Scientist: The target is the NAD(P)-dependent iron-only hydrogenase iron-sulfur protein from Clostridia, and this sequence may be one domain of it: MKSLAELQKLKEEVESKIKLRHQEERIRVIVGMGTCGIAAGARDIINKLSDEIDKRNLGDITLTQVGCMGLCEKEPIIKIEKKDGSERTYGNIKADRVQKLVSEELVNERAVENWLITK
The starting binder is a 72-residue minibinder: PSERERIRRLMREIEMLIEDLRERRRERRKVIHGPGPSDREMLEAIALLRSMLPILREMLREVEEEEARNHQ

Here is the predicted structure of the unmutated complex.
């Protein structure tokens, strides 16, 4: 039925599956969702980002949200962080700009220079 | 190590893993998309691990009762 060895093996299988969150992220995308960001449509931007990442099968991208980034007049703000420690911050990104931002930053790993807000 | 000690060790390891998963769930609720297990997958893992504990407690009880009878 269920032996100690079987339970040990089952525990190890569960532990192994959970530790597989390791598929190491290549790029982290961070969206500001403070009060100003919500009013500026940050939720629509997150939904569109998620759709684009899924459609392109980009399994090594982490999409996350944070609260206010302190730049309310430039929301929605999207920050791109790379594994080498470099980062770029984009302001005033609305849903109509998301496809190009994904294509350039997440696929081609190139900046969209006109949209940067200092980095 | 005796069978009793091995059962207790596995129980302790399961309890520690459950607690680690609960902490990781709290930290990961901000992630919308990304590599690794989802919140649902972590919750399912916790449920499975918890289901093993009653089985292990019964095994431990049986071993301890057998040991007690043998020392009487």
């Amino acid at each position: 039925m269920k032996s100690l060895a079987e339970l040990q093996k089952l525990k190890e299988e569960v532990e192994s599956k959970i530790k597989l969150r390791h598929q190491e992220e290549r790029i982290r995308v961070i969206v500001g969702m403070g009060t100003c960001g919500i009013a500026a449509g940050a939720r629509d931007i997150i939904n569109k980002l998620s759709d684009e990442i899924d459609k392109r099968n980009l399994g090594d991208i982490t999409l996350t949200q944070v609260g206010c980034m302190g730049l309310c007049e430039k929301e929605p703000i999207i920050k791109i962080e790379k594994k080498d420690g470099s980062e770029r911050t984009y302001g005033n990104i609305k849903a109509d700009r998301v496809q190009k931002l994904v294509s350039e930053e997440l696929v081609n790993e190139r900046a969209v220079e006109n949209w940067l807000i200092t980095k | 190590p005796s069978e009793r000690e091995r059962i207790r060790r596995l129980m302790r390891e399961i309890e520690m893993l459950i607690e680690d998963l609960r902490e990781r769930r709290r930290e990961r609720r901000k992630v919308i998309h990304g590599p690794g297990p989802s919140d649902r997958e972590m919750l399912e893992a916790i449920a499975l691990l918890r289901s093993m504990l009653p089985i292990l407690r019964e095994m431990l009880r049986e071993v301890e009762e057998e040991e007690a009878r043998n020392h009487q």
All the structures and outcomes we discuss are computed predictions; none comes from a binding assay.

Scientist: Take aspartate in place of Arg28 of the binder. Where does that design land relative to the parent, which for now is the starting binder?

Colleague: About on par, by prediction, so the parent stays as it is. The binder's Arg28 sits in the loop after the first helix and has no steady contact with the target. Aspartate has none either. Reversing a charge probably matters little where nothing on the target is near enough to feel it.

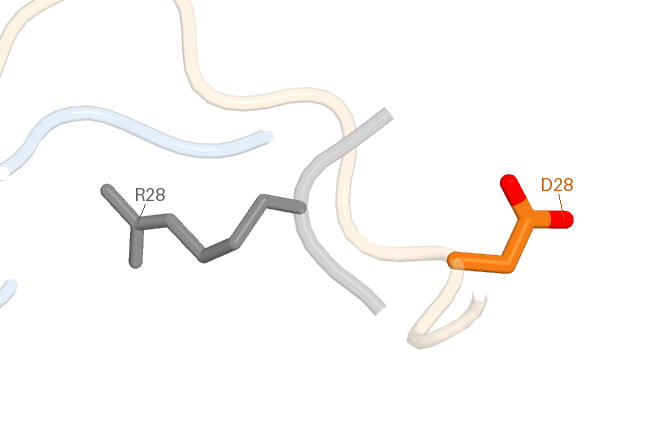
Aspartate in place of the binder's Arg28, with the old side chain gray and the new one orange; no residue of the target, which is colored blue, is close enough to be drawn. Here and below, any dashes link polar atoms that lie close in one sampled model; a bond that most other predictions lack is treated as absent in the text.

Scientist: Would serine in place of Ile32 leave the binder binding the target any differently from the parent?

Colleague: No, essentially no differently in the model, and the parent is kept. Ile32 lies on the binder's strand, packing on the target's Ile46, Leu63 and Gln65 and pairing with Leu63 backbone to backbone. Serine keeps the backbone pairing and some packing on Leu63, but loses Ile46 and Gln65. Nearby, the binder's Pro35 picks up Asp60 and Ile61, and Gly36 gains a backbone hydrogen bond with Gly59. Those gains may offset the lost greasy contact.

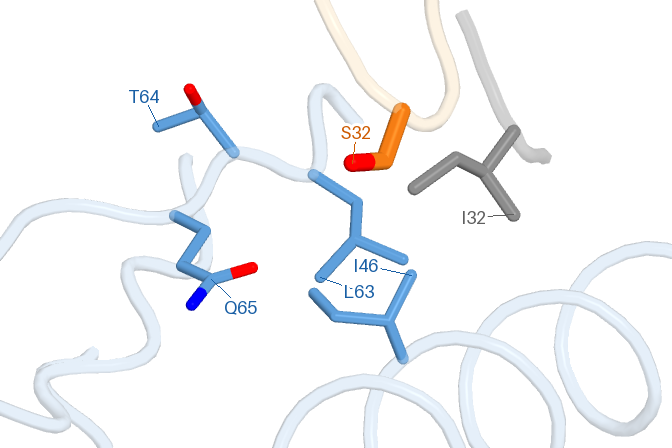
Serine in place of the binder's Ile32, near the target's Ile46, Leu63, Thr64 and Gln65.

Scientist: Does methionine in place of His33 hurt or help binding to the target?

Colleague: It helps, according to the prediction, and this design becomes the parent. His33, also on the strand, packs on the target's Ile53 and Leu63 and hydrogen-bonds to Asp54. Methionine gives up the Asp54 bond but keeps the packing and the backbone pairing with Leu63, and adds contact with Ser50. A flexible, greasy side chain probably suits Ile53 and Leu63 better than a polar ring does. Elsewhere, the binder's Arg24 gains a hydrogen bond to His22, and Pro35 reaches Glu24 and Asp60, so the mutation's own contacts may not be the whole story.

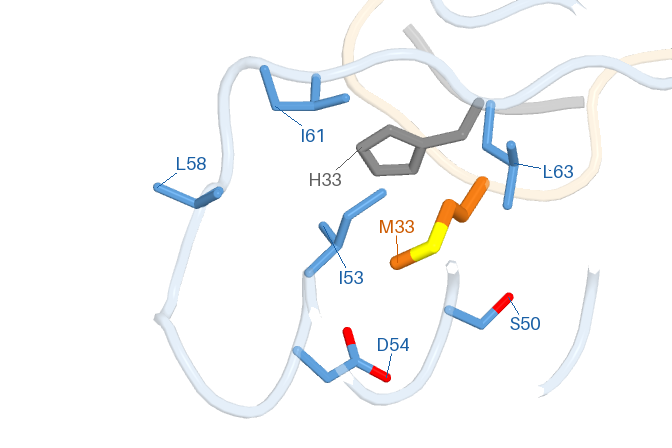
Methionine in place of the binder's His33, among the target's Ser50, Ile53, Asp54, Leu58, Ile61 and Leu63.

Scientist: What happens to binding when the binder carries phenylalanine in place of Leu10?

Colleague: Binding probably stays about level, so the methionine-33 design remains the parent. Leu10 is on the first helix, against the target's Leu7, Gln8 and Lys11. Phenylalanine holds all three and adds Leu4, but the binder's Ile7 lets go of that same Leu4. One greasy side chain seems to have taken over contact from another, which would fit the lack of change.

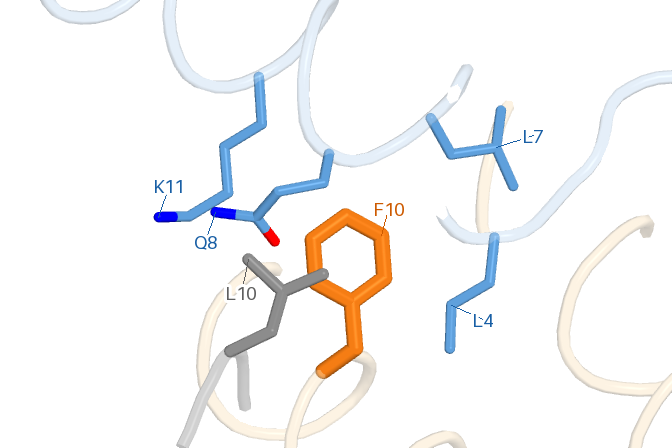
Phenylalanine in place of the binder's Leu10, beside the target's Leu4, Leu7, Gln8 and Lys11.

Scientist: Does threonine in place of Gly36 impair binding to the target?

Colleague: Yes, binding is predicted to be impaired, and the parent is unchanged. Gly36 is in the loop after the strand, where its backbone hydrogen-bonds with the backbone of the target's Arg21. Threonine loses that bond and makes new ones to Glu25 and Thr62. On paper that looks like a fair trade, so the contacts don't explain the drop.

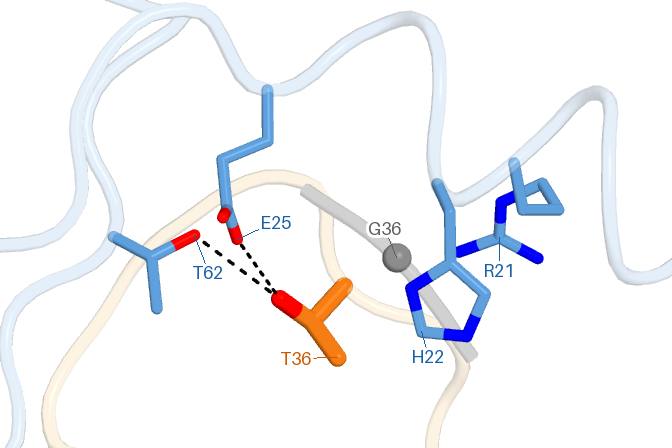
Threonine in place of the binder's Gly36, near the target's Arg21, His22, Glu25 and Thr62.

Scientist: I'd welcome your opinion on glutamate in place of Arg29: does it push the affinity up or down?

Colleague: Up, and by a large margin in the prediction. This design becomes the parent, now carrying Met33 and Glu29. Arg29 sits just before the strand and touches nothing steadily. Glutamate forms a salt bridge with the target's Arg28, hydrogen-bonds to Thr64 and packs on Thr64 and Val66. The likely reason is charge: a negative side chain suits a spot beside a target arginine. The binder's neighboring Arg26 also forms a salt bridge with the target's Glu81, which may contribute.

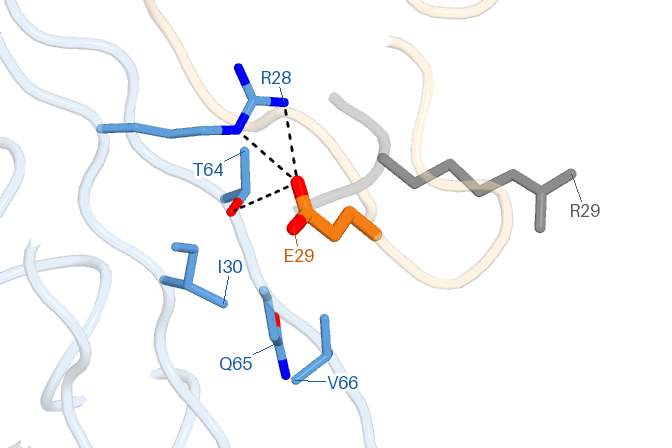
Glutamate in place of the binder's Arg29, near the target's Arg28, Ile30, Thr64, Gln65 and Val66.

Scientist: Where does serine in place of Gly34 land relative to the parent?

Colleague: Far below it, as predicted, so the parent stands. Gly34 follows the strand and only grazes the target's Ile61 and Thr62. Serine does the same, so its own contacts don't explain such a large loss. The binder's Arg26 does lose its salt bridge with Glu81. Perhaps this tight spot has no room for even a small side chain, but that is a guess.

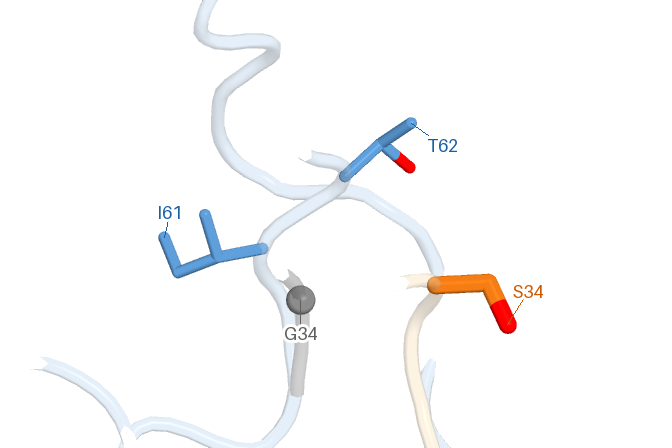
Serine in place of the binder's Gly34, beside the target's Ile61 and Thr62.

Scientist: Would phenylalanine in place of Met42 leave the binder binding any differently from the parent?

Colleague: Yes, more weakly, the model suggests, and the parent is kept. Met42 is near the start of the second helix, packed on the target's Ile18 and His22. Phenylalanine just brushes Ile18 and misses His22. The bulkier, stiffer ring may fit this spot less well than methionine. The Arg26 salt bridge with Glu81 disappears too, so the cause isn't isolated.

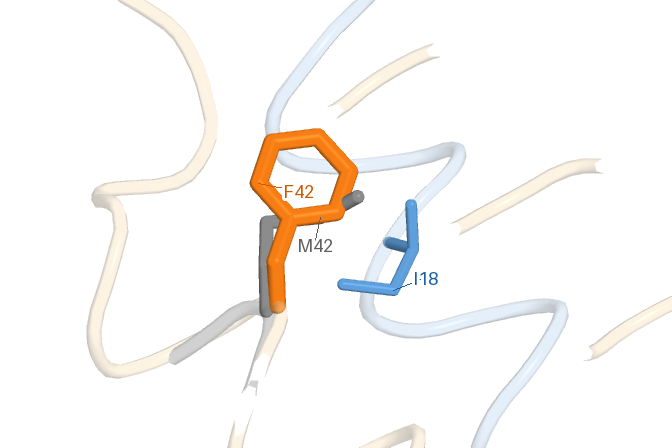
Phenylalanine in place of the binder's Met42, near the target's Ile18.

Scientist: Back to Gly36, this time with isoleucine in its place. Does that hurt or help?

Colleague: Neither, by prediction: it ranks about the same, and the parent stays. Isoleucine loses glycine's backbone hydrogen bond to Arg21, as threonine did, but packs on the target's His22, Glu25 and Thr62. So losing that bond can't by itself account for threonine's poorer showing. The new packing may compensate here, though the contacts don't settle why the two differ.

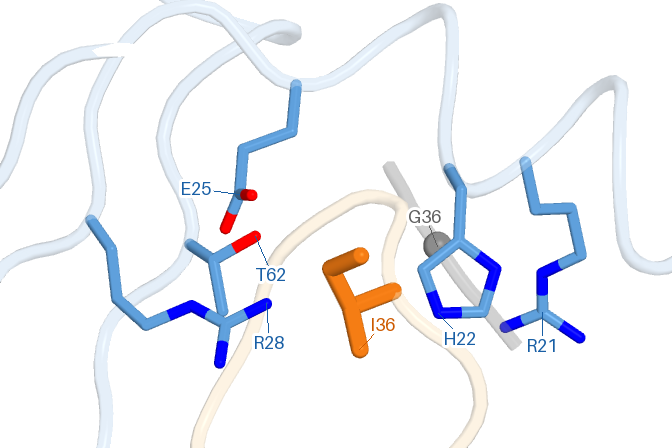
Isoleucine in place of the binder's Gly36, near the target's Arg21, His22, Glu25, Arg28 and Thr62.

Scientist: What happens to binding with methionine in place of Pro37?

Colleague: Binding probably improves, and the design becomes the parent, with Met33, Glu29 and Met37. Pro37, in the loop leading to the second helix, packs on the target's Ile18, Arg21 and His22. Methionine keeps Ile18 and Arg21, drops His22, and gains a hydrogen bond from its backbone to Arg28. That extra bond, on top of mostly retained packing, may be the benefit. The binder's Arg26 also shifts onto Ile30 and Val66, away from the like-charged Arg28 but close to Lys79.

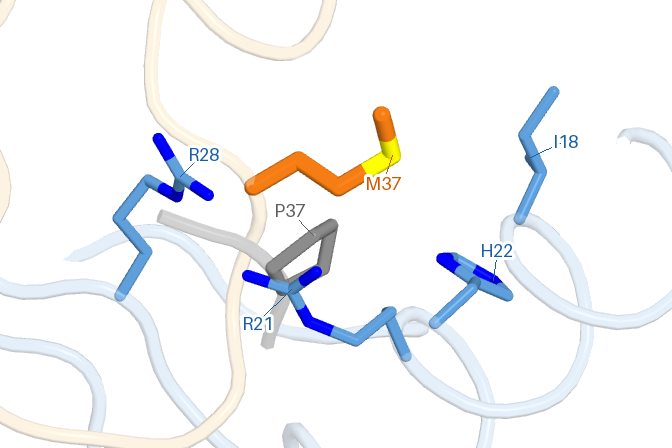
Methionine in place of the binder's Pro37, near the target's Ile18, Arg21, His22 and Arg28.

Scientist: Does methionine in place of Val31 impair binding?

Colleague: Yes, it is predicted to, and the parent stays. Val31, on the strand, packs on the target's Thr62 and Thr64. Methionine keeps only Thr62. The longer side chain probably fits less neatly here than compact valine. Arg26 also loses its packing on Ile30 and Val66.

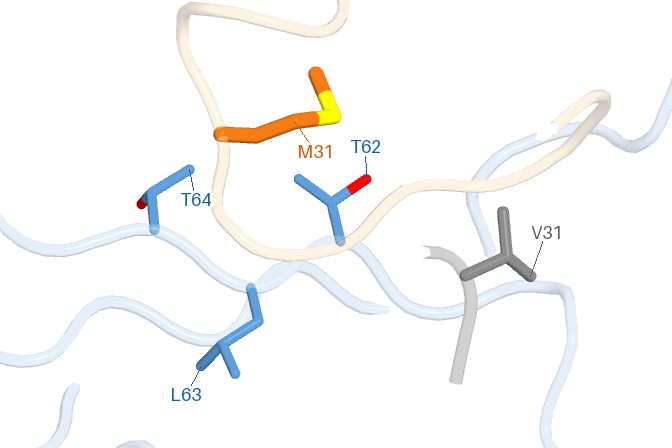
Methionine in place of the binder's Val31, near the target's Thr62, Leu63 and Thr64.

Scientist: And valine in place of Pro35: does it push the affinity up or down?

Colleague: Down, and steeply, in the prediction; the parent is retained. Pro35 is in the loop after the strand, with a backbone hydrogen bond to the target's Arg21 and packing on Glu24, Glu25, Asp60 and Thr62. Valine keeps most of this and even adds a backbone hydrogen bond to Thr62, so the contacts don't account for the fall. Proline's rigidity may help hold the loop in shape, which valine wouldn't do as well.

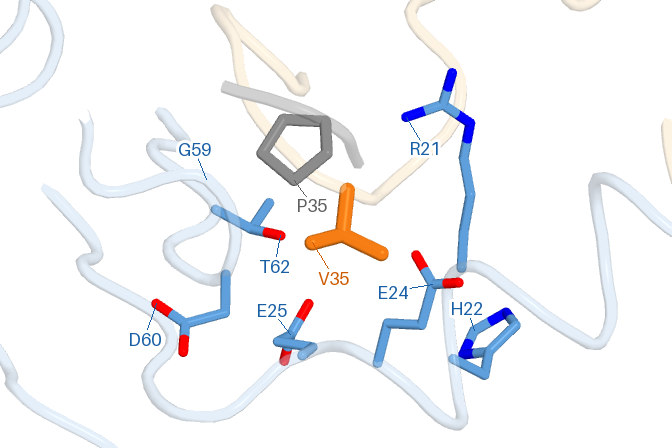
Valine in place of the binder's Pro35, among the target's Arg21, His22, Glu24, Glu25, Gly59, Asp60 and Thr62.

Scientist: Where does asparagine in place of Glu41 land relative to the parent?

Colleague: Far below it, on the computed ranking, so the parent doesn't change. Glu41, at the start of the second helix, forms a salt bridge with the target's Arg21. Asparagine is uncharged and makes no steady contact. Losing that charge pairing is the likeliest reason, although Arg26's packing goes as well.

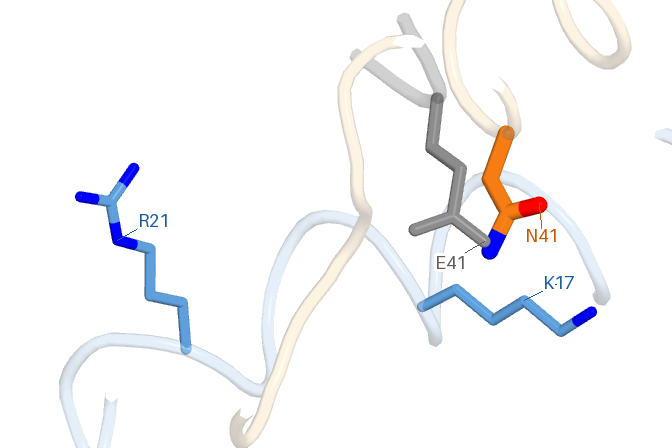
Asparagine in place of the binder's Glu41, near the target's Lys17 and Arg21.

Scientist: Would asparagine in place of Lys30 leave the binder binding any differently?

Colleague: Yes, more weakly, by prediction, and the parent is kept. Lys30 opens the strand, pairing backbone to backbone with the target's Gln65. Asparagine keeps that pairing, so the contacts at this position don't explain the loss. Arg26 again comes away from Ile30 and Val66, but whether that is cause or consequence is unclear.

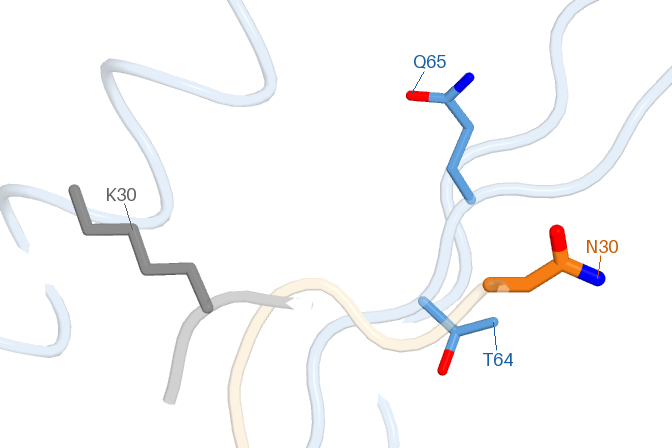
Asparagine in place of the binder's Lys30, near the target's Thr64 and Gln65.

Scientist: Does threonine in place of Ile55 hurt or help?

Colleague: Neither, it seems; the predicted binding is about the same and the parent stays. Ile55, on the second helix, packs on the target's Leu7, and so does threonine. The smaller, more polar side chain apparently keeps enough of the contact.

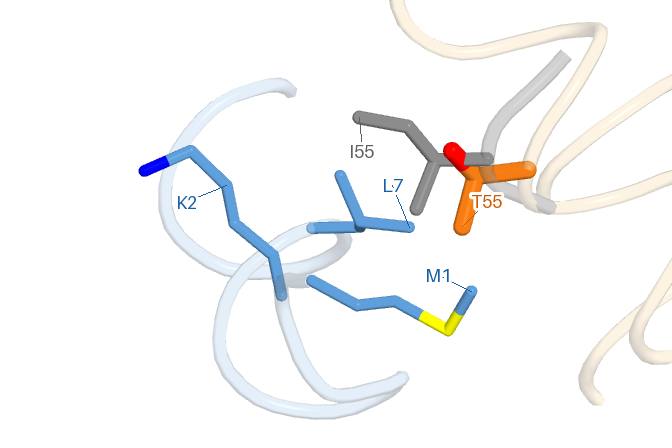
Threonine in place of the binder's Ile55, near the target's Met1, Lys2 and Leu7.

Scientist: What happens to binding with lysine in place of Leu49?

Colleague: It probably deteriorates badly, so the parent holds. Leu49, on the second helix, packs on the target's Val14. Lysine only skims Val14, Lys11 and Glu15. A positive charge is a poor partner for a greasy valine, and Lys11 nearby is positive too, which likely explains much of the loss.

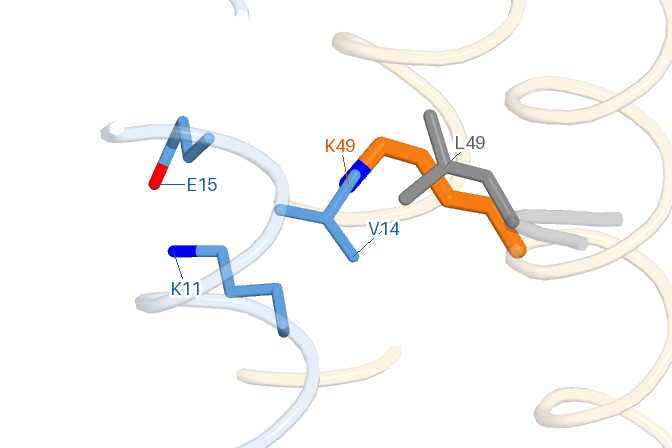
Lysine in place of the binder's Leu49, near the target's Lys11, Val14 and Glu15.

Scientist: Does glutamine in place of Arg6 impair binding?

Colleague: No; binding is predicted to be left about intact, and the parent remains. Arg6, early in the first helix, packs on the target's Leu4, while glutamine hardly reaches it. That contact probably contributes little.

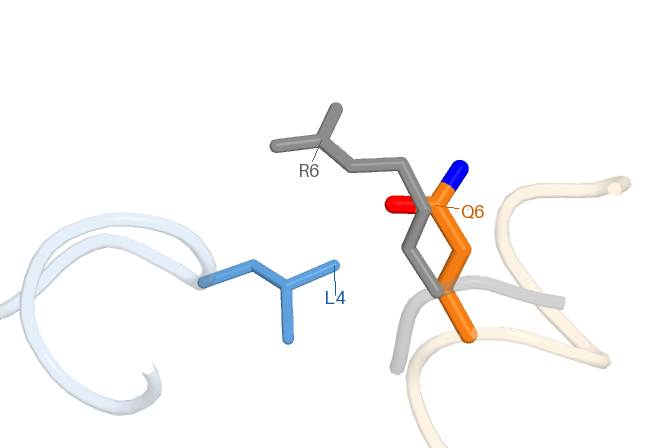
Glutamine in place of the binder's Arg6, near the target's Leu4.

Scientist: Which design is the overall best, then?

Colleague: The parent still standing, with methionine in place of His33, glutamate in place of Arg29 and methionine in place of Pro37. It is predicted to bind far more strongly than the starting binder. Its sequence is: PSERERIRRLMREIEMLIEDLRERRREREKVIMGPGMSDREMLEAIALLRSMLPILREMLREVEEEEARNHQ

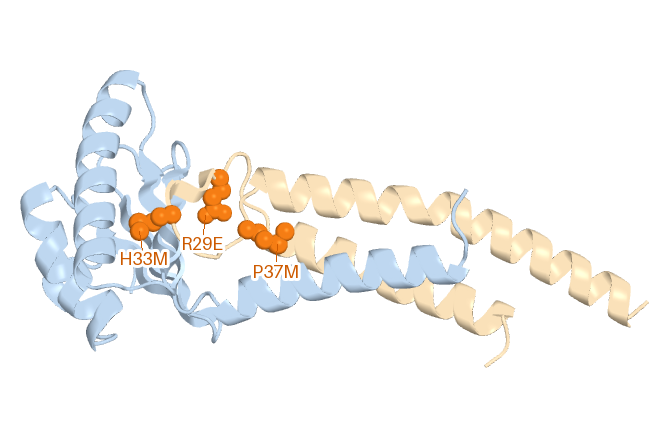
The whole final complex, with the target pale blue, the binder pale orange, and the side chains that differ from the starting binder shown as orange spheres.

Scientist: So what does this target want from a binder?

Colleague: The predictions favor three things. First, charges that answer the target's arginines: glutamate at 29 for Arg28, and glutamate at 41 for Arg21. Neutralizing position 41 is costly.

Second, greasy side chains of the right shape. Methionine suits 33, against Ile53 and Leu63, and 37, against Ile18. Valine is better than methionine at 31, and methionine better than phenylalanine at 42. Leucine belongs at 49, where lysine fares very badly. Leu48, Met52, Leu56 and Met59 line the target's first helix around Leu7 and Leu10, but no mutation tests them.

Third, an undisturbed loop after the strand: keep Gly34 and Pro35. Position 36 accepts isoleucine but not threonine, for reasons the contacts don't show. Lys30 is also best kept, with the reason equally open.

Positions 6, 10, 28, 32 and 55 tolerate the single change tried at each, which doesn't mean they'd accept anything. And Arg26 loses contacts in several of the weaker designs, but always alongside another mutation, so its own worth remains unproven.